# Designing a minibinder against a Providencia FimD/PapC domain

The target is a FimD/PapC C-terminal domain-containing protein from Providencia.

Target sequence: MTRGAIGYRRLNVIQGEKTFARLKLANDTYPPFGASVRNSNNIELGIVGEQGITWIVGIQPKDLLNLYWGNKHQCSAHVPDVINPQEIYPTIICR

Starting binder sequence: LKRFRIEADEEIAKEVADFLRRSGKVKSVSTDGDYLYFDVEDENFRKVMNEMFKKLAELLASQ

Modelled complex:
Amino acid sequence: MTRGAIGYRRLNVIQGEKTFARLKLANDTYPPFGASVRNSNNIELGIVGEQGITWIVGIQPKDLLNLYWGNKHQCSAHVPDVINPQEIYPTIICR
Amino acid sequence: LKRFRIEADEEIAKEVADFLRRSGKVKSVSTDGDYLYFDVEDENFRKVMNEMFKKLAELLASQ
Repeated sequence: MTRGAIGYRRLNVIQGEKTFARLKLANDTYPPFGASVRNSNNIELGIVGEQGITWIVGIQPKDLLNLYWGNKHQCSAHVPDVINPQEIYPTIICR
Repeated sequence: LKRFRIEADEEIAKEVADFLRRSGKVKSVSTDGDYLYFDVEDENFRKVMNEMFKKLAELLASQ
């Protein structure tokens, strides 16, 4: 039966309000562990884990995310509308 | 000592809370609807967050 495979294909689409994502910096490195991910209203939506993996709550397509560490805004990222369906977690580049 | 709030679906929040209680590395674990709260000492922070994210991902994949 193929029903389970169809259901699992949707885990990588950003349309729910809660998701894992991989945050990356423009220089192809990861934000430090514990970095704060905030929306444009300065509300913390998640905290960066290992290898950029972050549980993010309240994410919407095209949102602007601001990453903070060392008590400073370090970079910003736009949430993509469409992600690579082969990735377990969407990758979001912070510049 | 830092206090954290994690939001997930209510059933997943309860499962992760039970997991964290059994680990013995966190304090004051509680849930309130979709929210999971816990306190963790700075020296345990990285390990607890890694274990919690792994457990959360496992639960989401099994649903």

The structures and binding effects described here may be plausible, but all are computed, not measured.

## The loop after strand 1 and the face of helix 2

The first design puts methionine in place of Ala8 and glutamate in place of Asp9 in a binder loop, with methionine in place of Phe45 and glutamine in place of Arg46 in helix 2. Computed binding goes down sharply from the starting binder, which remains the reference for comparison. Originally, the loop residues only graze the target, Phe45 and Arg46 rest on target Phe33, and Arg46 forms a salt bridge with target Glu50. The edited binder cannot be placed reliably, and no one edit can be blamed.

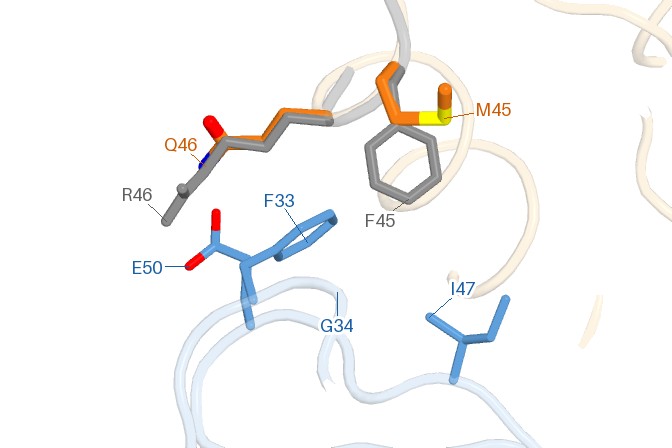
Glutamine in place of Arg46 and methionine in place of Phe45 are overlaid on the earlier pose, with old side chains gray, new ones orange, and target Phe33, Gly34, Ile47 and Glu50 blue. Dashes in these pictures mark polar contacts in a single prediction; a bond that most other predictions lack is treated as absent in the text.

Next come three edits along helix 2: tyrosine in place of Met49, methionine in place of Leu56 and isoleucine in place of Leu60. Predicted affinity is far higher, and this design becomes the reference. Where Met49 met only target Phe33, Tyr49 also reaches target Ile47 and Gly49 and hydrogen-bonds to the Ile47 backbone. Positions 56 and 60 still lie against target Phe20 and Trp55. The broad ring may cover the nonpolar surface more fully, but the credit belongs to the three edits together.

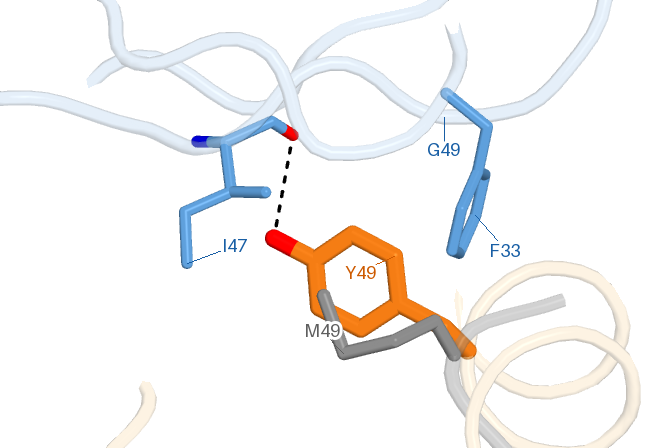
Tyrosine in place of Met49 is shown with target Phe33, Ile47 and Gly49.

Back in the loop, aspartate in place of Ala8 brings a large predicted loss. The alanine lightly touches target Lys18 and Trp55; with aspartate, no dependable bound arrangement emerges. Although an acid could pair with the lysine, a charge may be costly to strip of water beside the tryptophan ring, or aspartate may reshape the loop.

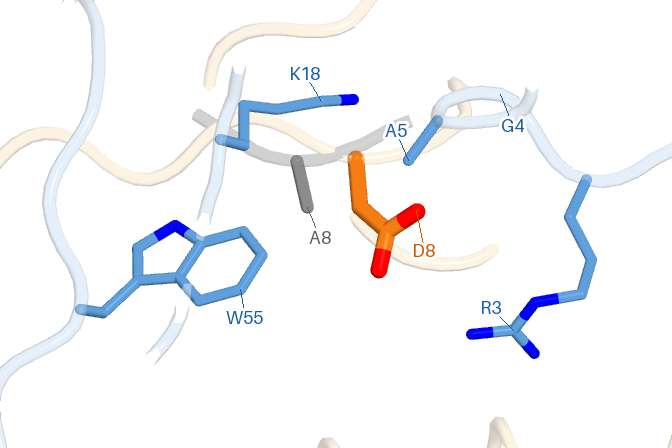
Aspartate in place of Ala8 appears with target Arg3, Gly4, Ala5, Lys18 and Trp55.

Leucine in place of Phe53, in helix 2, is predicted to improve binding and is carried forward. Phenylalanine touched target Phe20, Ile53, Thr54 and Trp55, whereas leucine keeps only Phe20. The binder shifts, its Asn50 meets target Phe33, and its Tyr49 loses both the hydrogen bond and the contact with target Gly49. A smaller hydrophobic side chain perhaps lets the helix settle more comfortably, even while touching less.

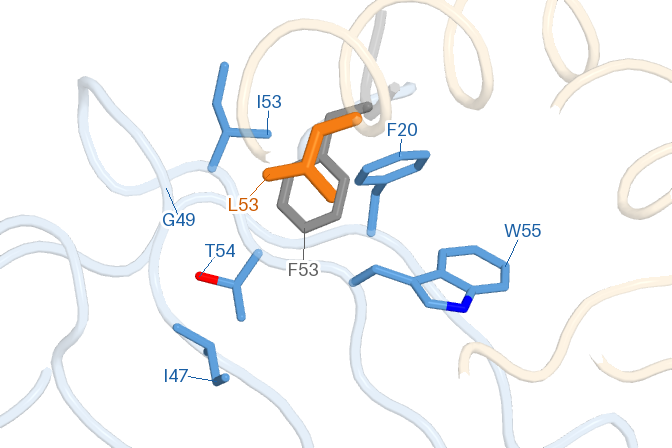
Leucine in place of Phe53 is drawn among target Phe20, Ile47, Gly49, Ile53, Thr54 and Trp55.

## Strand 1 and the edges of the interface

The following design combines valine in place of Ala8, glutamate in place of Asp18, phenylalanine in place of Tyr49 and methionine in place of Ala61. Computed binding is about the same, so the reference stands. Val8 now rests on target Trp55 and makes a backbone hydrogen bond to target Lys18, which also pairs with binder Asp9. Met61 firms up a faint contact with target Ile88, while position 18, in helix 1, has no lasting partner. Phe49 keeps target Phe33 and Ile47, suggesting that the ring matters more than tyrosine's hydroxyl.

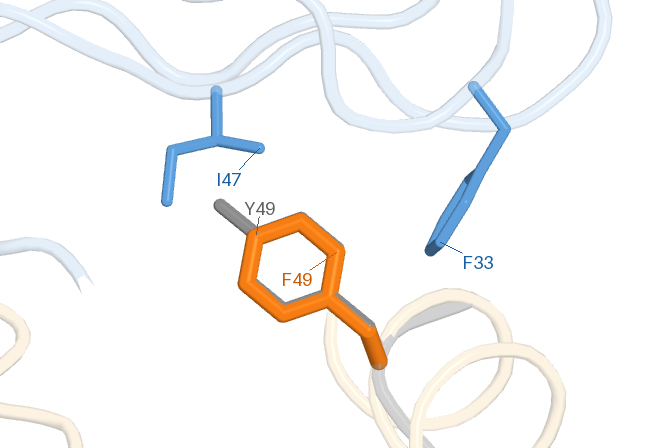
Phenylalanine in place of Tyr49 is shown by target Phe33 and Ile47, with the old binder overlaid on the new pose.

Valine in place of Ile6, in strand 1, joins valine in place of Ala8 and methionine in place of Ala61. The set is predicted to be harmless but no real help, and is not kept. Either side chain at position 6 only brushes target Trp55. Val8 and Met61 again sit more firmly than the alanines on target Trp55 and Ile88, and the binder shifts, restoring its Tyr49 hydrogen bond. Added contacts need not raise predicted affinity.

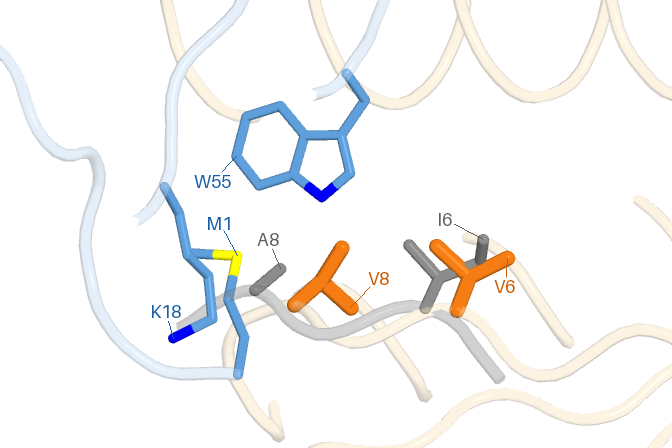
Valines in place of Ala8 and Ile6 appear with target Met1, Lys18 and Trp55.

Valines in place of Ile6 and Ala8 return, now with alanine in place of Val29 in strand 2 and glutamate in place of Arg46. The result is a predicted gain, and all four enter the reference. Glu46 stays on target Phe33 but gives up arginine's salt bridge to target Glu50. The pose shifts, Val8 leans on target Trp55, and target Lys18 switches its salt bridge from binder Glu7 to Asp9. Position 29 has no persistent contact before or after. Since the valines also appeared in a neutral design, the other edits may matter, but the contacts do not explain how.

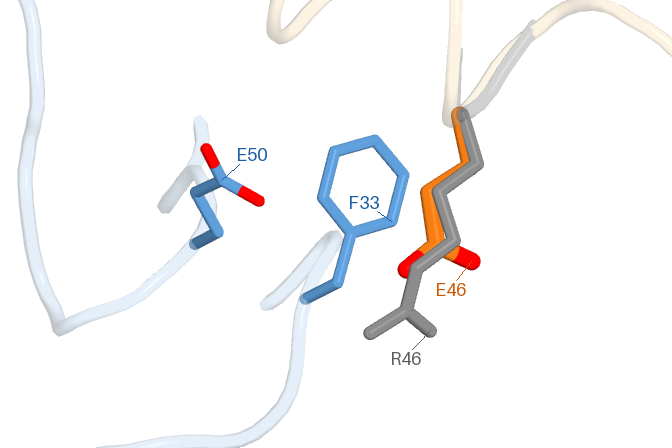
Glutamate in place of Arg46 is shown with target Phe33 and Glu50.

Another design carries aspartate in place of Glu7, histidine in place of Phe45, methionine in place of Tyr49 and serine in place of Ala61. Predicted affinity is far lower. In the reference, Glu7 of strand 1 lies against target Lys18 and Val57, Phe45 and Tyr49 both cover target Phe33 and Ile47, and Ala61 is marginal. No trustworthy complex is found for the variant. Shortening Glu7 or disturbing the aromatic pair could each be responsible.

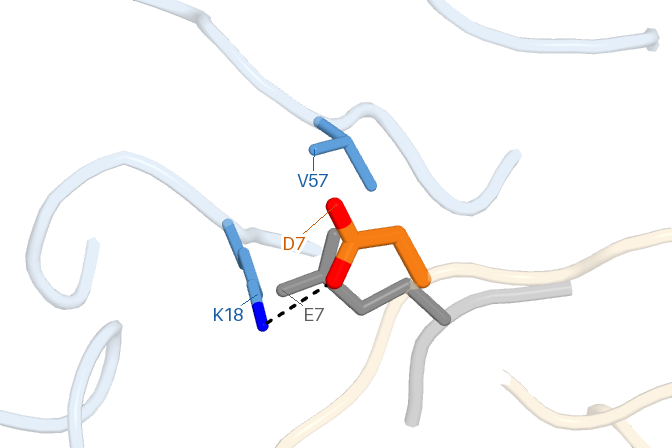
Aspartate in place of Glu7 is drawn with target Lys18 and Val57.

With lysine in place of Glu7, methionine in place of Val8 and aspartate in place of Glu46, computed binding goes down steeply. Lys7 retains the backbone hydrogen bond to target Trp55 and the contact with target Val57, but leaves target Lys18, plausibly because like charges repel. Met8 only skims the tryptophan that valine sat against, while Asp46 still meets target Phe33. The contacts point toward positions 7 and 8 without separating them.

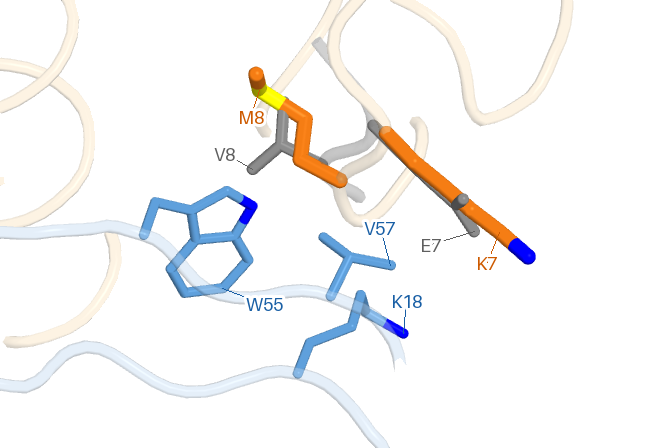
Lysine in place of Glu7 and methionine in place of Val8 appear with target Lys18, Trp55 and Val57.

## Helix 2 beside target Phe33 and Glu50

Tyrosine in place of Glu46, on its own, is predicted to impair binding. It keeps glutamate's contact with target Phe33 and adds packing and a hydrogen bond with target Glu50, while binder Tyr49 regains its bond to target Ile47. These contacts do not account for the loss. In general, an exposed hydrogen bond may earn little, because both partners could bond to water instead.

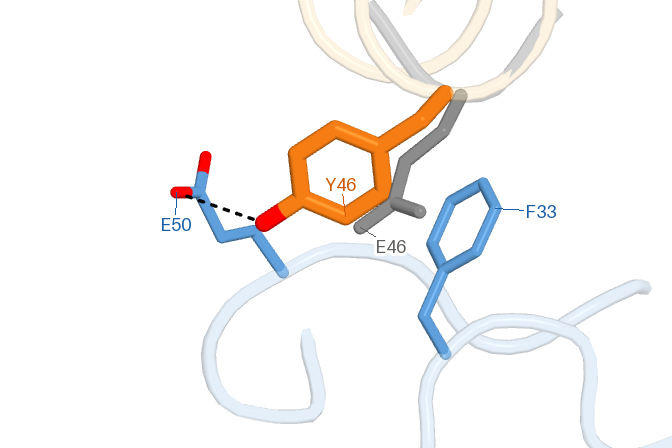
Tyrosine in place of Glu46 is shown beside target Phe33 and Glu50.

The next design has isoleucine in place of Phe4, arginine in place of Glu46, arginine in place of Lys54 and alanine in place of Ser62. Predicted affinity is essentially unchanged, and the reference stays. Arg46 touches target Phe33 as glutamate did, but the salt bridge to target Glu50 now comes from Arg54, where lysine made only glancing contact. Positions 4 and 62, near the binder's ends, have no stable partners either way. A negative charge at position 46 therefore seems dispensable, at least alongside these edits.

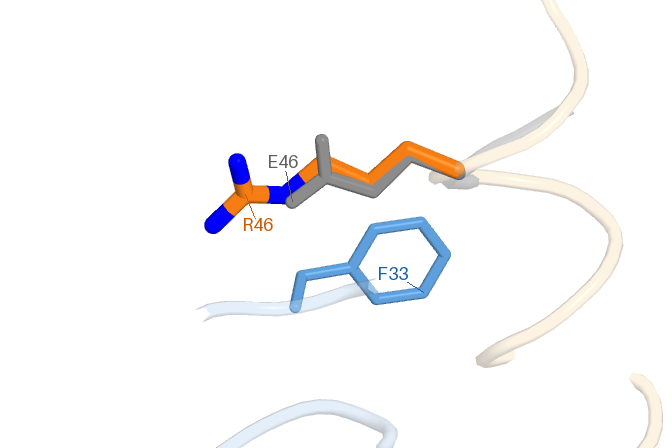
Arginine in place of Glu46 is drawn with target Phe33.

Tryptophan in place of Glu46, lysine in place of Leu53 and leucine in place of Met56 together give a large predicted loss. The old residues touch target Phe33, Phe20, and the Phe20–Trp55 pair respectively; the new ones cannot be located with confidence. Leucine at position 56 was compatible with the starting interface, so the likelier causes are a charge facing target Phe20 and a bulky ring at position 46, though neither is tested alone here.

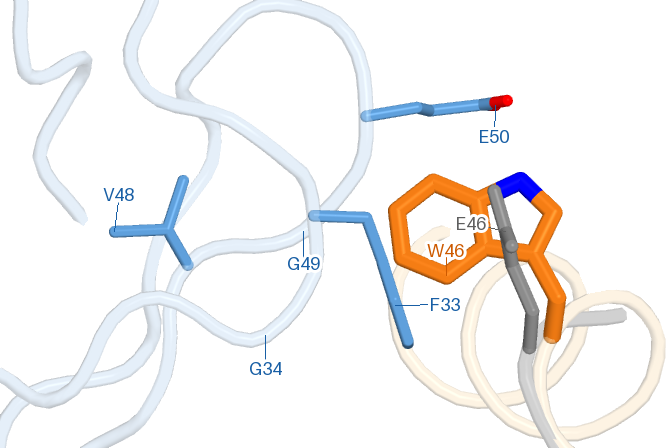
Tryptophan in place of Glu46 is overlaid on the earlier pose, with target Phe33, Gly34, Val48, Gly49 and Glu50.

Leucine in place of Asn50 is predicted to be very harmful. Asparagine fits against target Phe33 and Glu50 and hydrogen-bonds to the latter's backbone. Leucine keeps only the packing against Glu50, the binder moves, and its Ala57 parts from target Tyr89. The two side chains are similar in size, so the polar amide probably helps hold the helix in position.

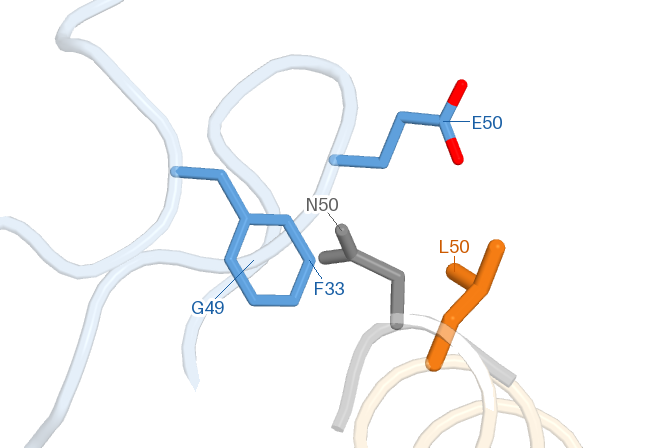
Leucine in place of Asn50 appears with target Phe33, Gly49 and Glu50.

## Along the helices and the target's aromatic patches

A further design places tyrosine in place of Glu46, valine in place of Met56 and tyrosine in place of Ile60. Computed binding goes down a long way. Val56 still touches target Phe20 and Trp55, but Tyr60 keeps only Trp55 of that pair, and binder Ala57 loses target Tyr89. Tyr46 stays on target Phe33 and again bonds to target Glu50. That edit alone gave a smaller predicted loss, so the other two probably add to it, perhaps because valine is short and suits helices poorly while tyrosine is too bulky here.

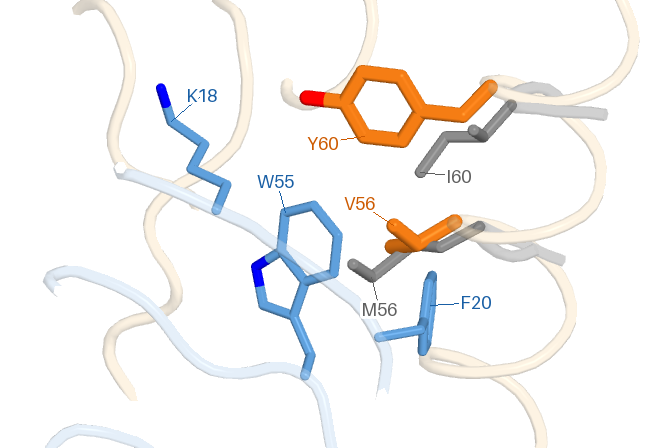
Tyrosine in place of Ile60 and valine in place of Met56 are shown with target Lys18, Phe20 and Trp55.

With aspartate in place of Asn50, predicted affinity is lower. Aspartate remains on target Phe33 but loses both the packing and the backbone hydrogen bond with target Glu50. Elsewhere, binder Phe4 gains target Ile47 and binder Ala57 loses target Tyr89. Like leucine, a charged aspartate has no side-chain hydrogen to donate, which supports a role for the amide. Its closer shape may explain why it costs less than leucine.

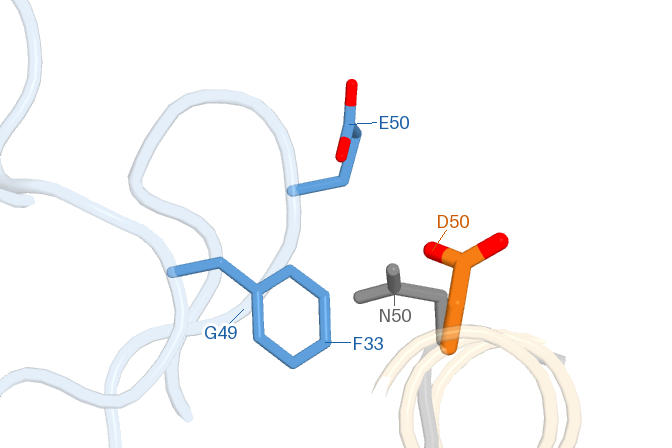
Aspartate in place of Asn50 is drawn with target Phe33, Gly49 and Glu50.

Valine in place of Tyr49, glutamate in place of Met56 and glutamate in place of Ala61 are predicted to impair binding severely. In the reference, Tyr49 covers target Phe33 and Ile47, Met56 covers target Phe20 and Trp55, and Ala61 just reaches target Ile88. The variant has no convincing placement. Shrinking the side chain at one hydrophobic patch while bringing charge to the other may undermine both.

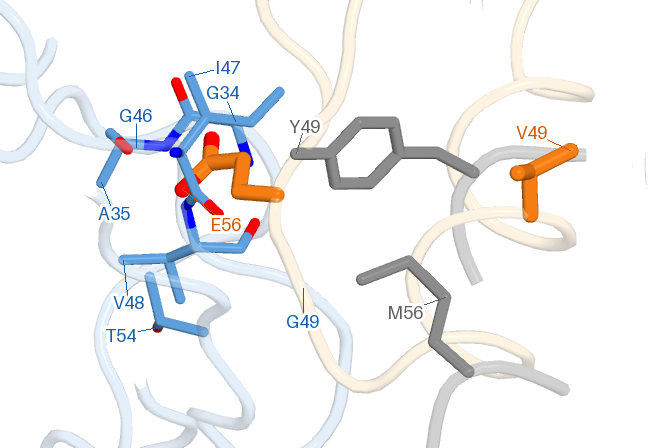
Valine in place of Tyr49 and glutamate in place of Met56 are overlaid on the earlier pose, with target residues including Gly34, Ile47, Gly49 and Thr54.

Asparagine in place of Asp18, in the binder's helix 1, leaves computed binding about level and is not adopted. The pose shifts, but neither residue holds a lasting contact with the target, which probably explains why removing this charge matters so little.

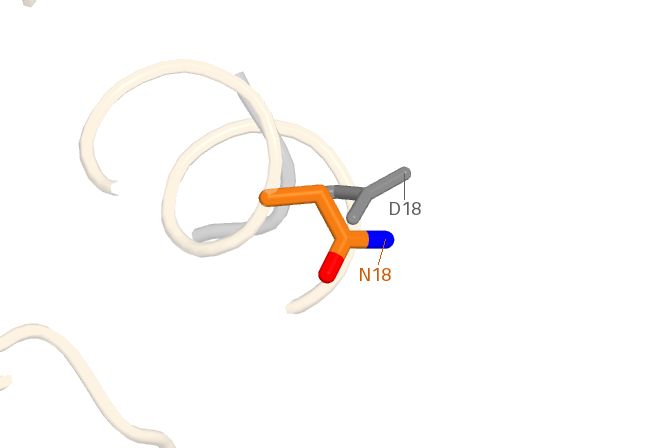
Asparagine in place of Asp18 is shown with no target residue near enough to draw.

## The whole interface

The best design overall is the seventh, with predicted affinity far higher than the start and a confidently modelled interface. It carries Val6, Val8, Ala29, Glu46, Tyr49, Leu53, Met56 and Ile60 as its edits.

Final binder sequence: LKRFRVEVDEEIAKEVADFLRRSGKVKSASTDGDYLYFDVEDENFEKVYNEMLKKMAELIASQ

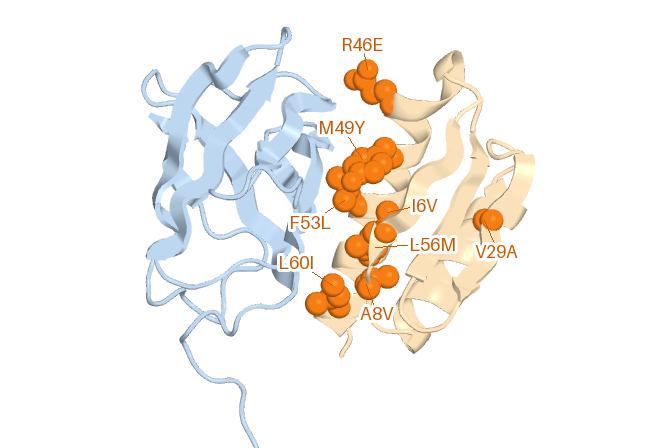
The final complex shows the target in pale blue and the binder in pale orange, with side chains that differ from the start as orange spheres.

The predictions favor a helix 2 that covers two hydrophobic patches. Aromatic rings at binder positions 45 and 49 suit target Phe33 and Ile47. Binder Leu53, Met56, Ala57 and Ile60 suit the patch around target Phe20 and Trp55, with leucine preferred to phenylalanine at position 53. Between these groups, binder Asn50 supplies a hydrogen bond to the target backbone that neither replacement preserves.

Around the end of strand 1, the predictions favor binder Glu7 and Asp9 near target Lys18, and a small nonpolar residue, alanine or valine, at position 8. Binder position 46 accepts glutamate or arginine, depending on the accompanying edits.

Single edits argue against aspartate at binder position 8, tyrosine at 46, and leucine or aspartate at 50. Combined edits argue, less firmly, against shortening Glu7 or reversing its charge, methionine at 8, losing the hydrophobic rings at 45 and 49, charges at 53 or 56, and a large ring at 60.